Q: The target is the putative DNA replication protein DnaD, with this sequence: MTEGKVNRSMSVIKNLIEQLNDSEEAIGFPKSLLKNYIKIGIKPNEWSLYCLIETLQKEGKEVPHQSELAEMLDMSTRNVQVMIADLKNKGLLETKVIKRENRTIYNFKPMIDMANRYEQLTS

The starting nanobody, numbered sequentially along its chain, is: QVQLVESGGGSVQAGGSLRLSCAASGYTGGFNAMGWFRQAPGKEREGVAALKPSGGKTYYADSVKGRFTVSLDNAKNTVYLQMNSLKPEDTALYYCAATYLIVPDPLNPEFYNYWGQGTQVTVSA

Predicted starting complex, target first:
Amino acid sequence: MTEGKVNRSMSVIKNLIEQLNDSEEAIGFPKSLLKNYIKIGIKPNEWSLYCLIETLQKEGKEVPHQSELAEMLDMSTRNVQVMIADLKNKGLLETKVIKRENRTIYNFKPMIDMANRYEQLTS
Amino acid sequence: QVQLVESGGGSVQAGGSLRLSCAASGYTGGFNAMGWFRQAPGKEREGVAALKPSGGKTYYADSVKGRFTVSLDNAKNTVYLQMNSLKPEDTALYYCAATYLIVPDPLNPEFYNYWGQGTQVTVSA
Repeated sequence: MTEGKVNRSMSVIKNLIEQLNDSEEAIGFPKSLLKNYIKIGIKPNEWSLYCLIETLQKEGKEVPHQSELAEMLDMSTRNVQVMIADLKNKGLLETKVIKRENRTIYNFKPMIDMANRYEQLTS
Repeated sequence: QVQLVESGGGSVQAGGSLRLSCAASGYTGGFNAMGWFRQAPGKEREGVAALKPSGGKTYYADSVKGRFTVSLDNAKNTVYLQMNSLKPEDTALYYCAATYLIVPDPLNPEFYNYWGQGTQVTVSA
């Protein structure tokens, strides 16, 4: 029973990694966001979280649960929760829970908009 | 969500003093800048005094240098503005503001995302 749960969690992570590895395409990020993410209050670990989640979403994949994201990033689940809350509290991320499918959609448009505004204010 | 609540406004005669307080609540960690802005009737909002919590550096408009002091009590998440030698031209609605943006000009209100409701300061001749 316990070994089955551990093996299933590792199998889920392996499948996600293999799905990303099967994609040969580069994933691009908005230039304004890459240039300004530190300046608008995004921490380096939060940038890594953004890159992972947005890549999965752009490839049409379900974003896994926070505990699985944490394992993919070699972080604690609590750390991932704190990072998501930090981004949401700063108005840089919106989430929508789809209860029927038990999954979350992450909307990163707010941070892209903030980066664009910051670039305008500082250019 | 972040909330900023100002208090301490009121009426005073020229030469008097007032101390404004701004209590921050909600998710308040990691602000890059906090400050005080003011708006008199018919005028644009202008920066008065600001600070960066990291390092404690302070910034003042030329019109208030030497008279006003901005400070932060981290334990209370409260920013203060001590206003001395008040003049009638200091009459305005005073706002507390905060931002997570790295701010090249801490007195420019366009960099600030979170705002209080304002507290009135009136200085009689």

Every structure and binding outcome here is a computational prediction, not an assay result.

Is predicted binding diminished in the Y27F/F111S mutant?

A: Yes, greatly, and no reliable complex emerges. Originally, the binder's Y27 in CDR1 hydrogen-bonds to target D86, while F111 in CDR3 rests against target L121 and T122. Losing either the hydroxyl or the large ring could be responsible. The starting sequence remains the working design.

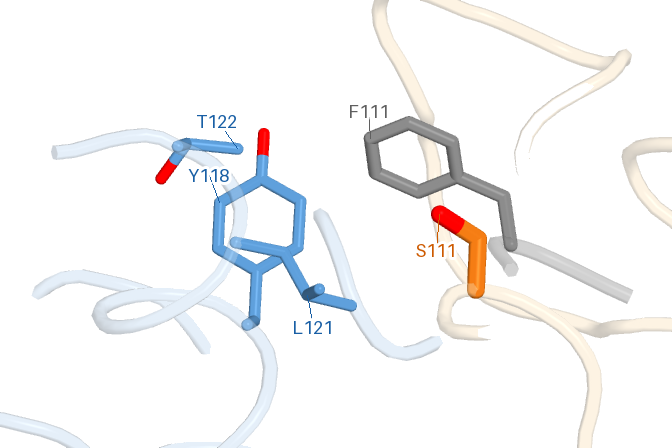
F111S near target Y118, L121 and T122, with the old side chain gray, the new one orange and target residues blue. Each close-up shows one of several predicted models, with close polar atoms joined by dashes; the text follows the consensus of the predictions, so the two can differ.

Q: Is P104Y/N113G a neutral change?

A: No, it is predicted to be detrimental and is dropped. Both CDR3 positions only graze the target. Tyrosine gains little contact, and glycine gives up a light touch on target M114 and R117. Both replacements may also loosen the loop.

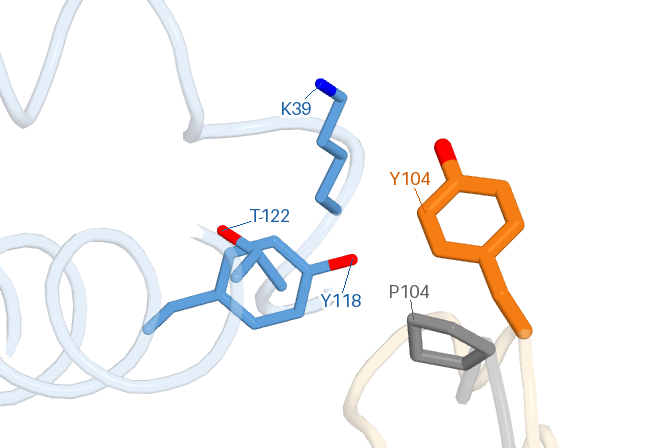
P104Y beside target K39, Y118 and T122.

Q: Suppose I introduce G55D/E110L. What happens to binding?

A: Predicted binding increases, and this becomes the working design. Position 55 in CDR2 makes no lasting target contact either way. In CDR3, L110 keeps the backbone hydrogen bond to target R117 and lies against target L121, a plausible partner for leucine. Binder P104 and N113 also settle onto target T122 and M114, respectively. Neither replacement can be credited alone.

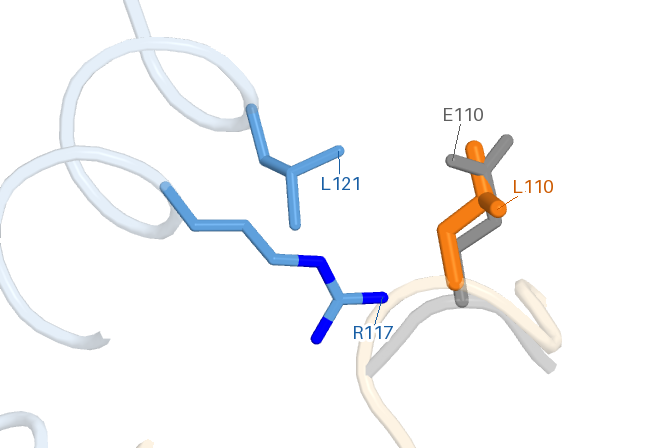
E110L beside target R117 and L121.

Q: Does I102E make a better or a worse binder?

A: A better one, by prediction, so it is carried forward. This CDR3 residue still packs against target K39, and its backbone still hydrogen-bonds to K39's backbone and to target Y118. The new P104 and N113 contacts disappear. Glutamate may complement the lysine's charge, though no salt bridge is evident.

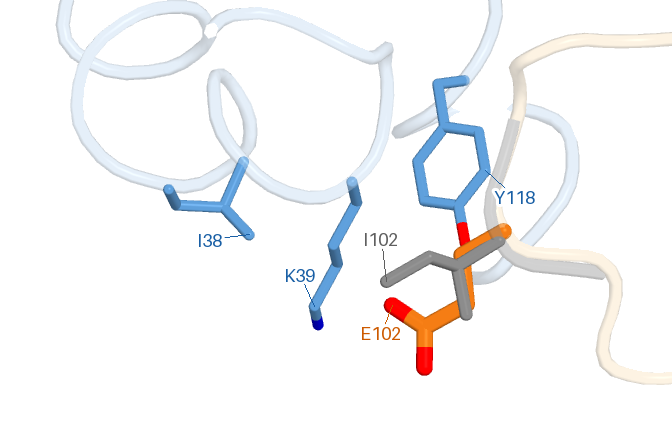
I102E among target I38, K39 and Y118.

Q: Is binding diminished with Y27L/L101Q?

A: Yes, the prediction is far poorer, with no dependable pose, so both are discarded. Leucine cannot reproduce Y27's hydrogen bond to target D86. Glutamine puts a polar amide where CDR3's L101 nestles among target I40, M114 and Y118, a largely hydrophobic patch. Either could be costly.

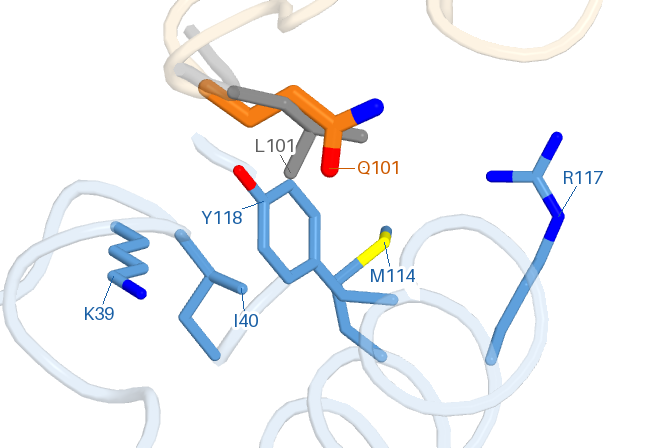
L101Q, overlaid on the earlier design's pose, near target I40, M114 and Y118.

Q: Is L101M neutral for binding?

A: No, it is computed to be detrimental, so leucine stays. Methionine reaches the same target residues, and binder N113 regains target M114, so the contacts don't explain the decline. Perhaps branched leucine fits more snugly than a flexible chain.

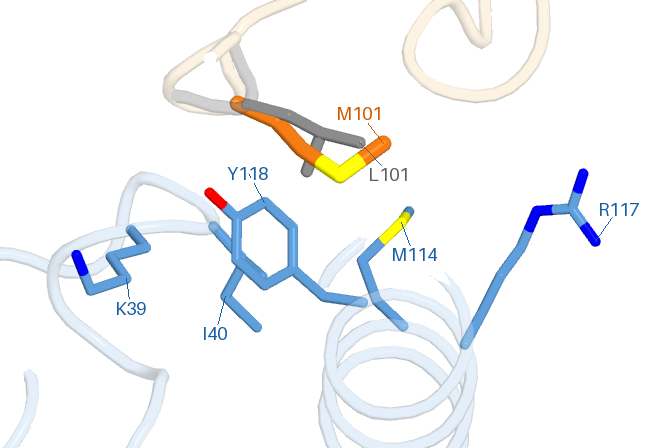
L101M against target I40, M114 and Y118.

Q: What happens if I introduce E102I/V103P?

A: Modelled binding increases, giving a new working design. The restored isoleucine keeps the backbone hydrogen bonds and packs against target I38 as well as K39. P103 brushes target Y118, whereas valine had no steady contact. Binder P104 returns to target T122, while binder Y114 loses its hydrogen bond to target K90's backbone. Since isoleucine trailed glutamate beside V103, proline probably supplies the benefit, perhaps by stiffening CDR3.

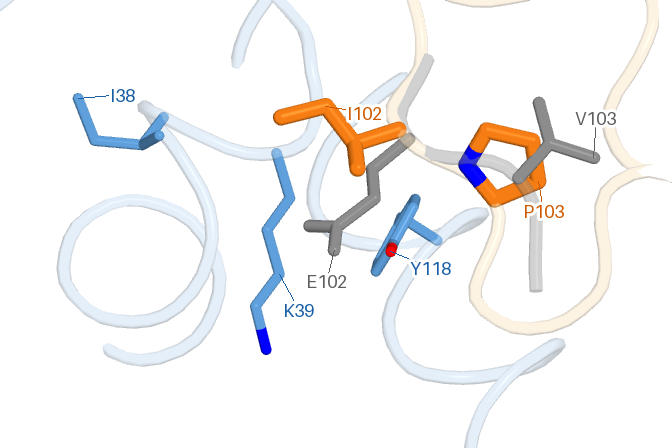
E102I/V103P near target I38, K39 and Y118.

Q: Would Y100R give a better or a worse binder?

A: A much worse one is predicted, with no credible pose, so it is rejected. Y100 in CDR3 lies against target K90. Arginine removes the aromatic ring and brings a positive charge toward that lysine, a likely mismatch.

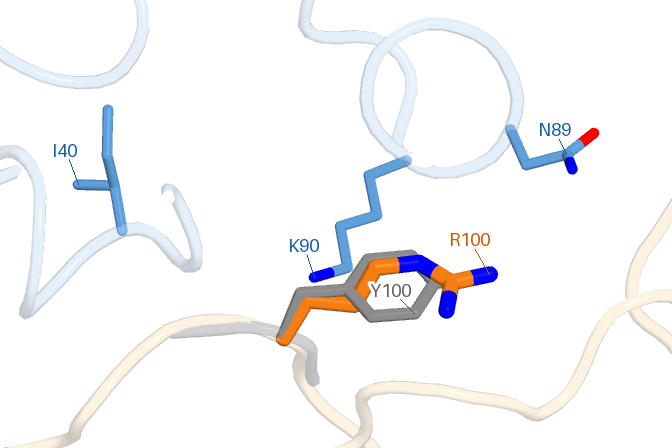
Y100R, overlaid on the earlier design's pose, near target I40, N89 and K90.

Q: Does reverting with L110E diminish binding?

A: No, predicted binding is about the same, and the working design keeps leucine. Glutamate still packs against target L121, although the backbone hydrogen bond to target R117 goes. Leucine seems dispensable here, which leaves the earlier gain from G55D/E110L unexplained.

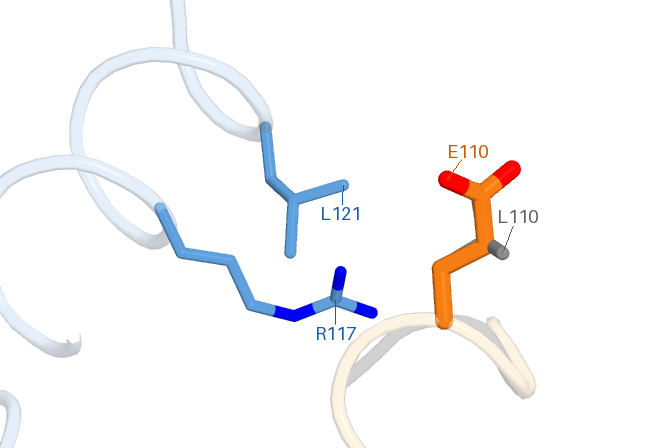
L110E beside target R117 and L121.

Q: Is G30T/L101Y a neutral change?

A: No, it is predicted to be strongly detrimental and is set aside. Y101 keeps leucine's partners and adds a hydrogen bond to target M114's backbone, and binder Y114 regains its bond to target K90. In CDR1, however, T30 loses glycine's faint contact with K90, and Y27 leaves target D86 and N89. That loss may outweigh the new bonds.

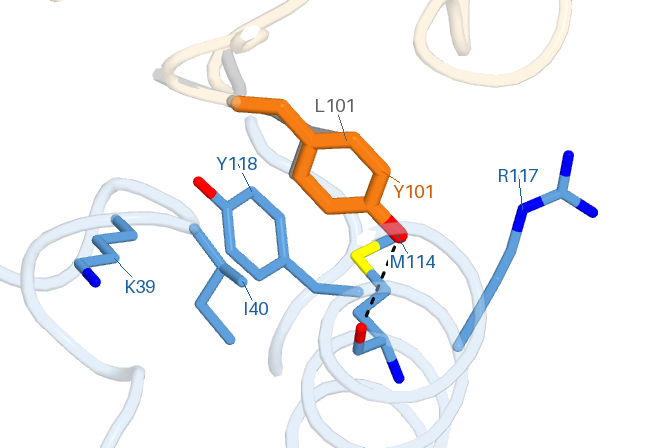
L101Y near target I40, M114 and Y118.

Q: If I introduce G30T/N113E, what happens?

A: Computed binding decreases sharply, so neither is kept. E113 packs against target M114, which asparagine only skimmed. But binder Y27 again leaves target D86 and N89, with binder T28 taking its place. Both G30T mutants displace Y27, suggesting that glycine permits the CDR1 shape it needs, although G30T is never tested alone.

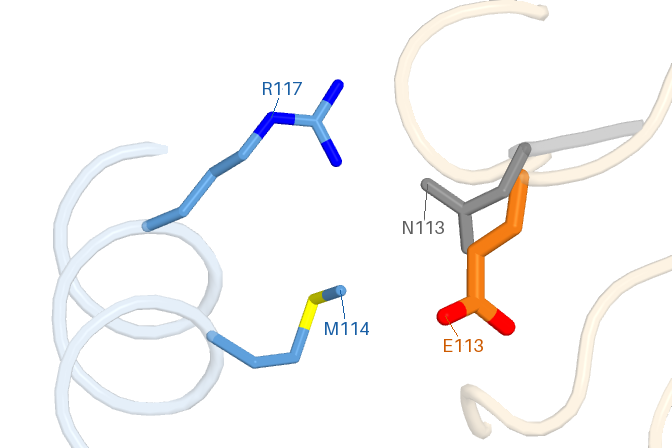
N113E beside target M114 and R117.

Q: Does F111W make the binder better or worse?

A: Worse, the predictions say, so phenylalanine stays. Tryptophan covers the same target Y118, L121 and T122, but binder P104 loses target T122 and binder L110 loses its backbone bond to target R117. The larger ring may push its neighbours aside.

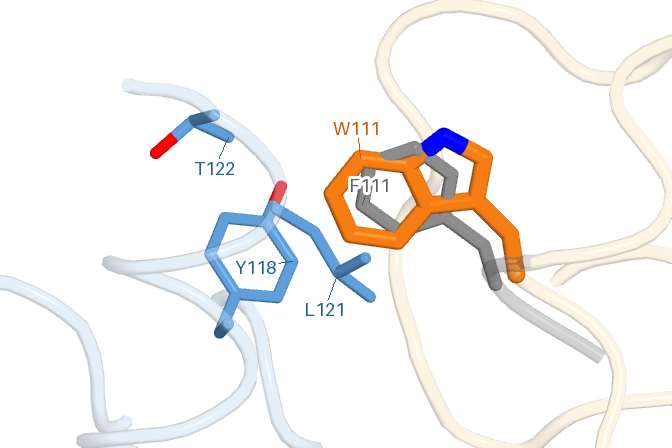
F111W against target Y118, L121 and T122.

Q: Is binding diminished in the Y27H/L101E mutant?

A: Yes, severely by prediction, with no trustworthy pose, and the working design stands. Histidine is shorter than tyrosine and may not reach target D86, while glutamate brings a charge into leucine's hydrophobic site. This pair cannot separate the two effects.

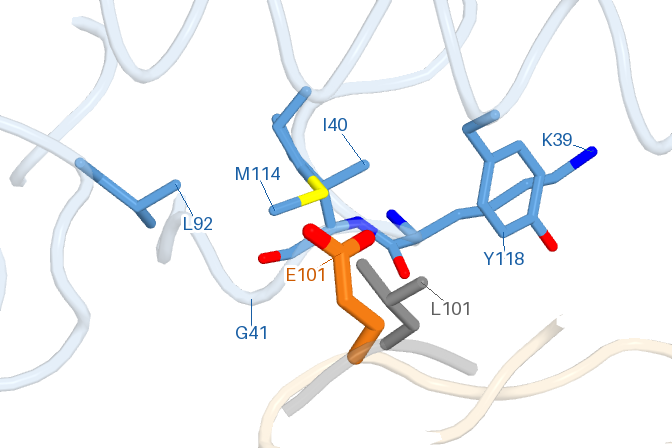
L101E from Y27H/L101E, overlaid on the earlier design's pose, near target I40, M114 and Y118.

Q: Is Y100F neutral?

A: No, it is modelled as highly detrimental and is not adopted. The ring still meets target K90, but binder Y27 stops packing against target D86. Tyrosine's hydroxyl has no evident target partner, so the contacts hardly explain so large a drop. It may help organize the binder's own loops.

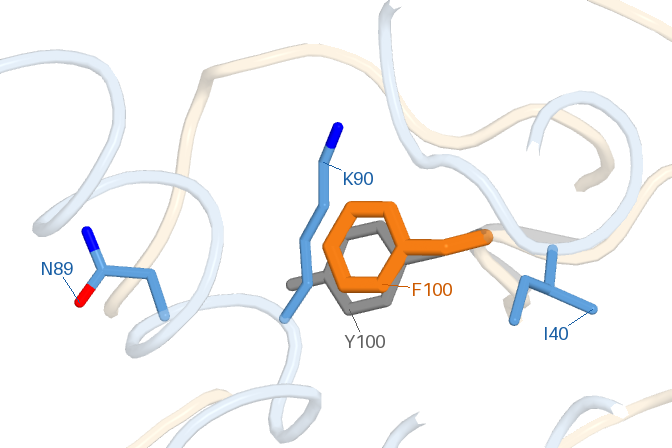
Y100F near target I40, N89 and K90.

Q: What happens to binding with Y100W/F111N?

A: Predicted binding falls steeply, no convincing complex forms, and both are dropped. Tryptophan adds bulk beside target K90, while asparagine removes the ring covering target Y118, L121 and T122. Both positions have already proved sensitive alone, so either could be responsible.

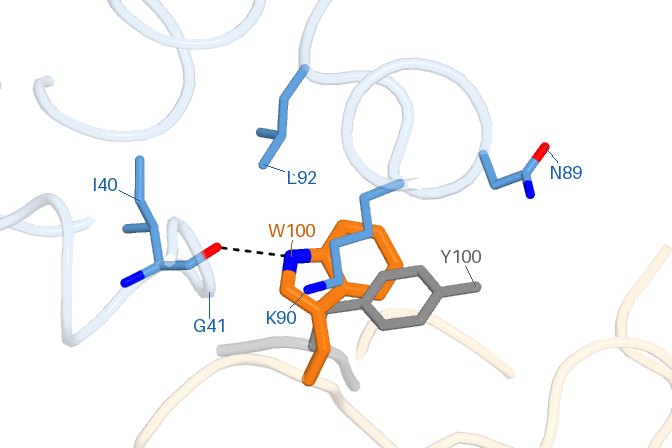
Y100W near target I40, N89 and K90.

Q: Does L101E alone give a better or a worse binder?

A: A far worse one is predicted, again without a reliable pose, so leucine remains. Burying a carboxylate among target I40, M114 and Y118 is probably too costly. This replacement could by itself account for the Y27H/L101E result.

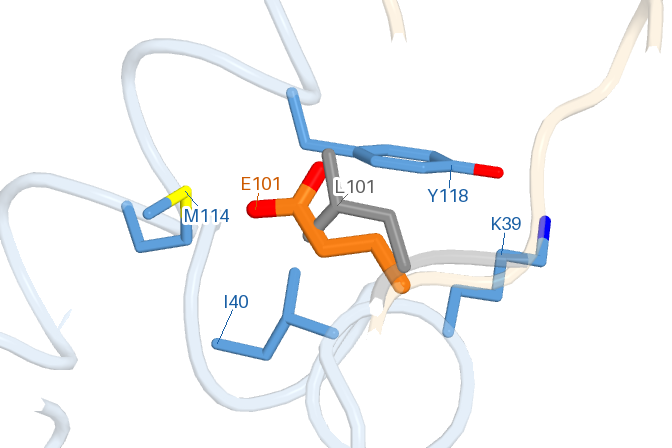
L101E, overlaid on the earlier design's pose, near target K39, I40, M114 and Y118.

Q: Which design is best overall?

A: The one carrying G55D/V103P/E110L. It is predicted to bind far better than the start, with moderate confidence in its interface.

Its sequence is: QVQLVESGGGSVQAGGSLRLSCAASGYTGGFNAMGWFRQAPGKEREGVAALKPSDGKTYYADSVKGRFTVSLDNAKNTVYLQMNSLKPEDTALYYCAATYLIPPDPLNPLFYNYWGQGTQVTVSA

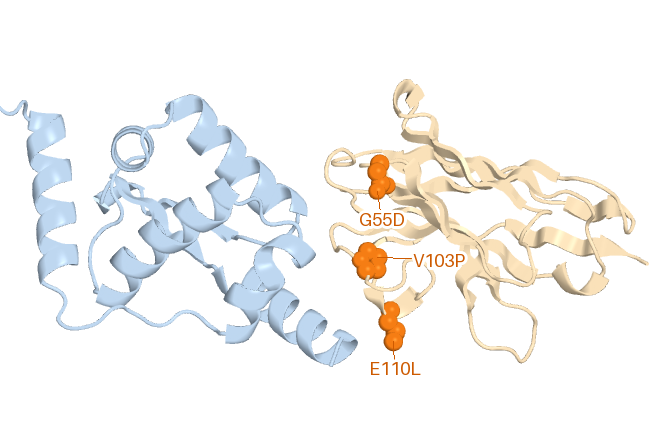
The final complex, with the target pale blue, the binder pale orange and side chains differing from the start as orange spheres.

Q: What does this target want from a binder?

A: The predictions favor a largely hydrophobic CDR3 against the target's helices. They prefer leucine at binder position 101 for target I40, M114 and Y118, phenylalanine at 111 for target Y118, L121 and T122, and tyrosine at 100 for target K90. In CDR1, Y27 hydrogen-bonds to target D86, and keeping it appears favorable, though it is never replaced alone.

Binder position 102 supplies backbone hydrogen bonds to target K39 and Y118 with either isoleucine or glutamate. Prolines at 103 and 104 seem to support the loop, and 110 accepts leucine or glutamate.

The predictions argue against charge or even methionine at 101, a larger ring at 111, arginine or phenylalanine at 100, and probably threonine at 30. They do not favor extra contacts that come at the price of displacing Y27.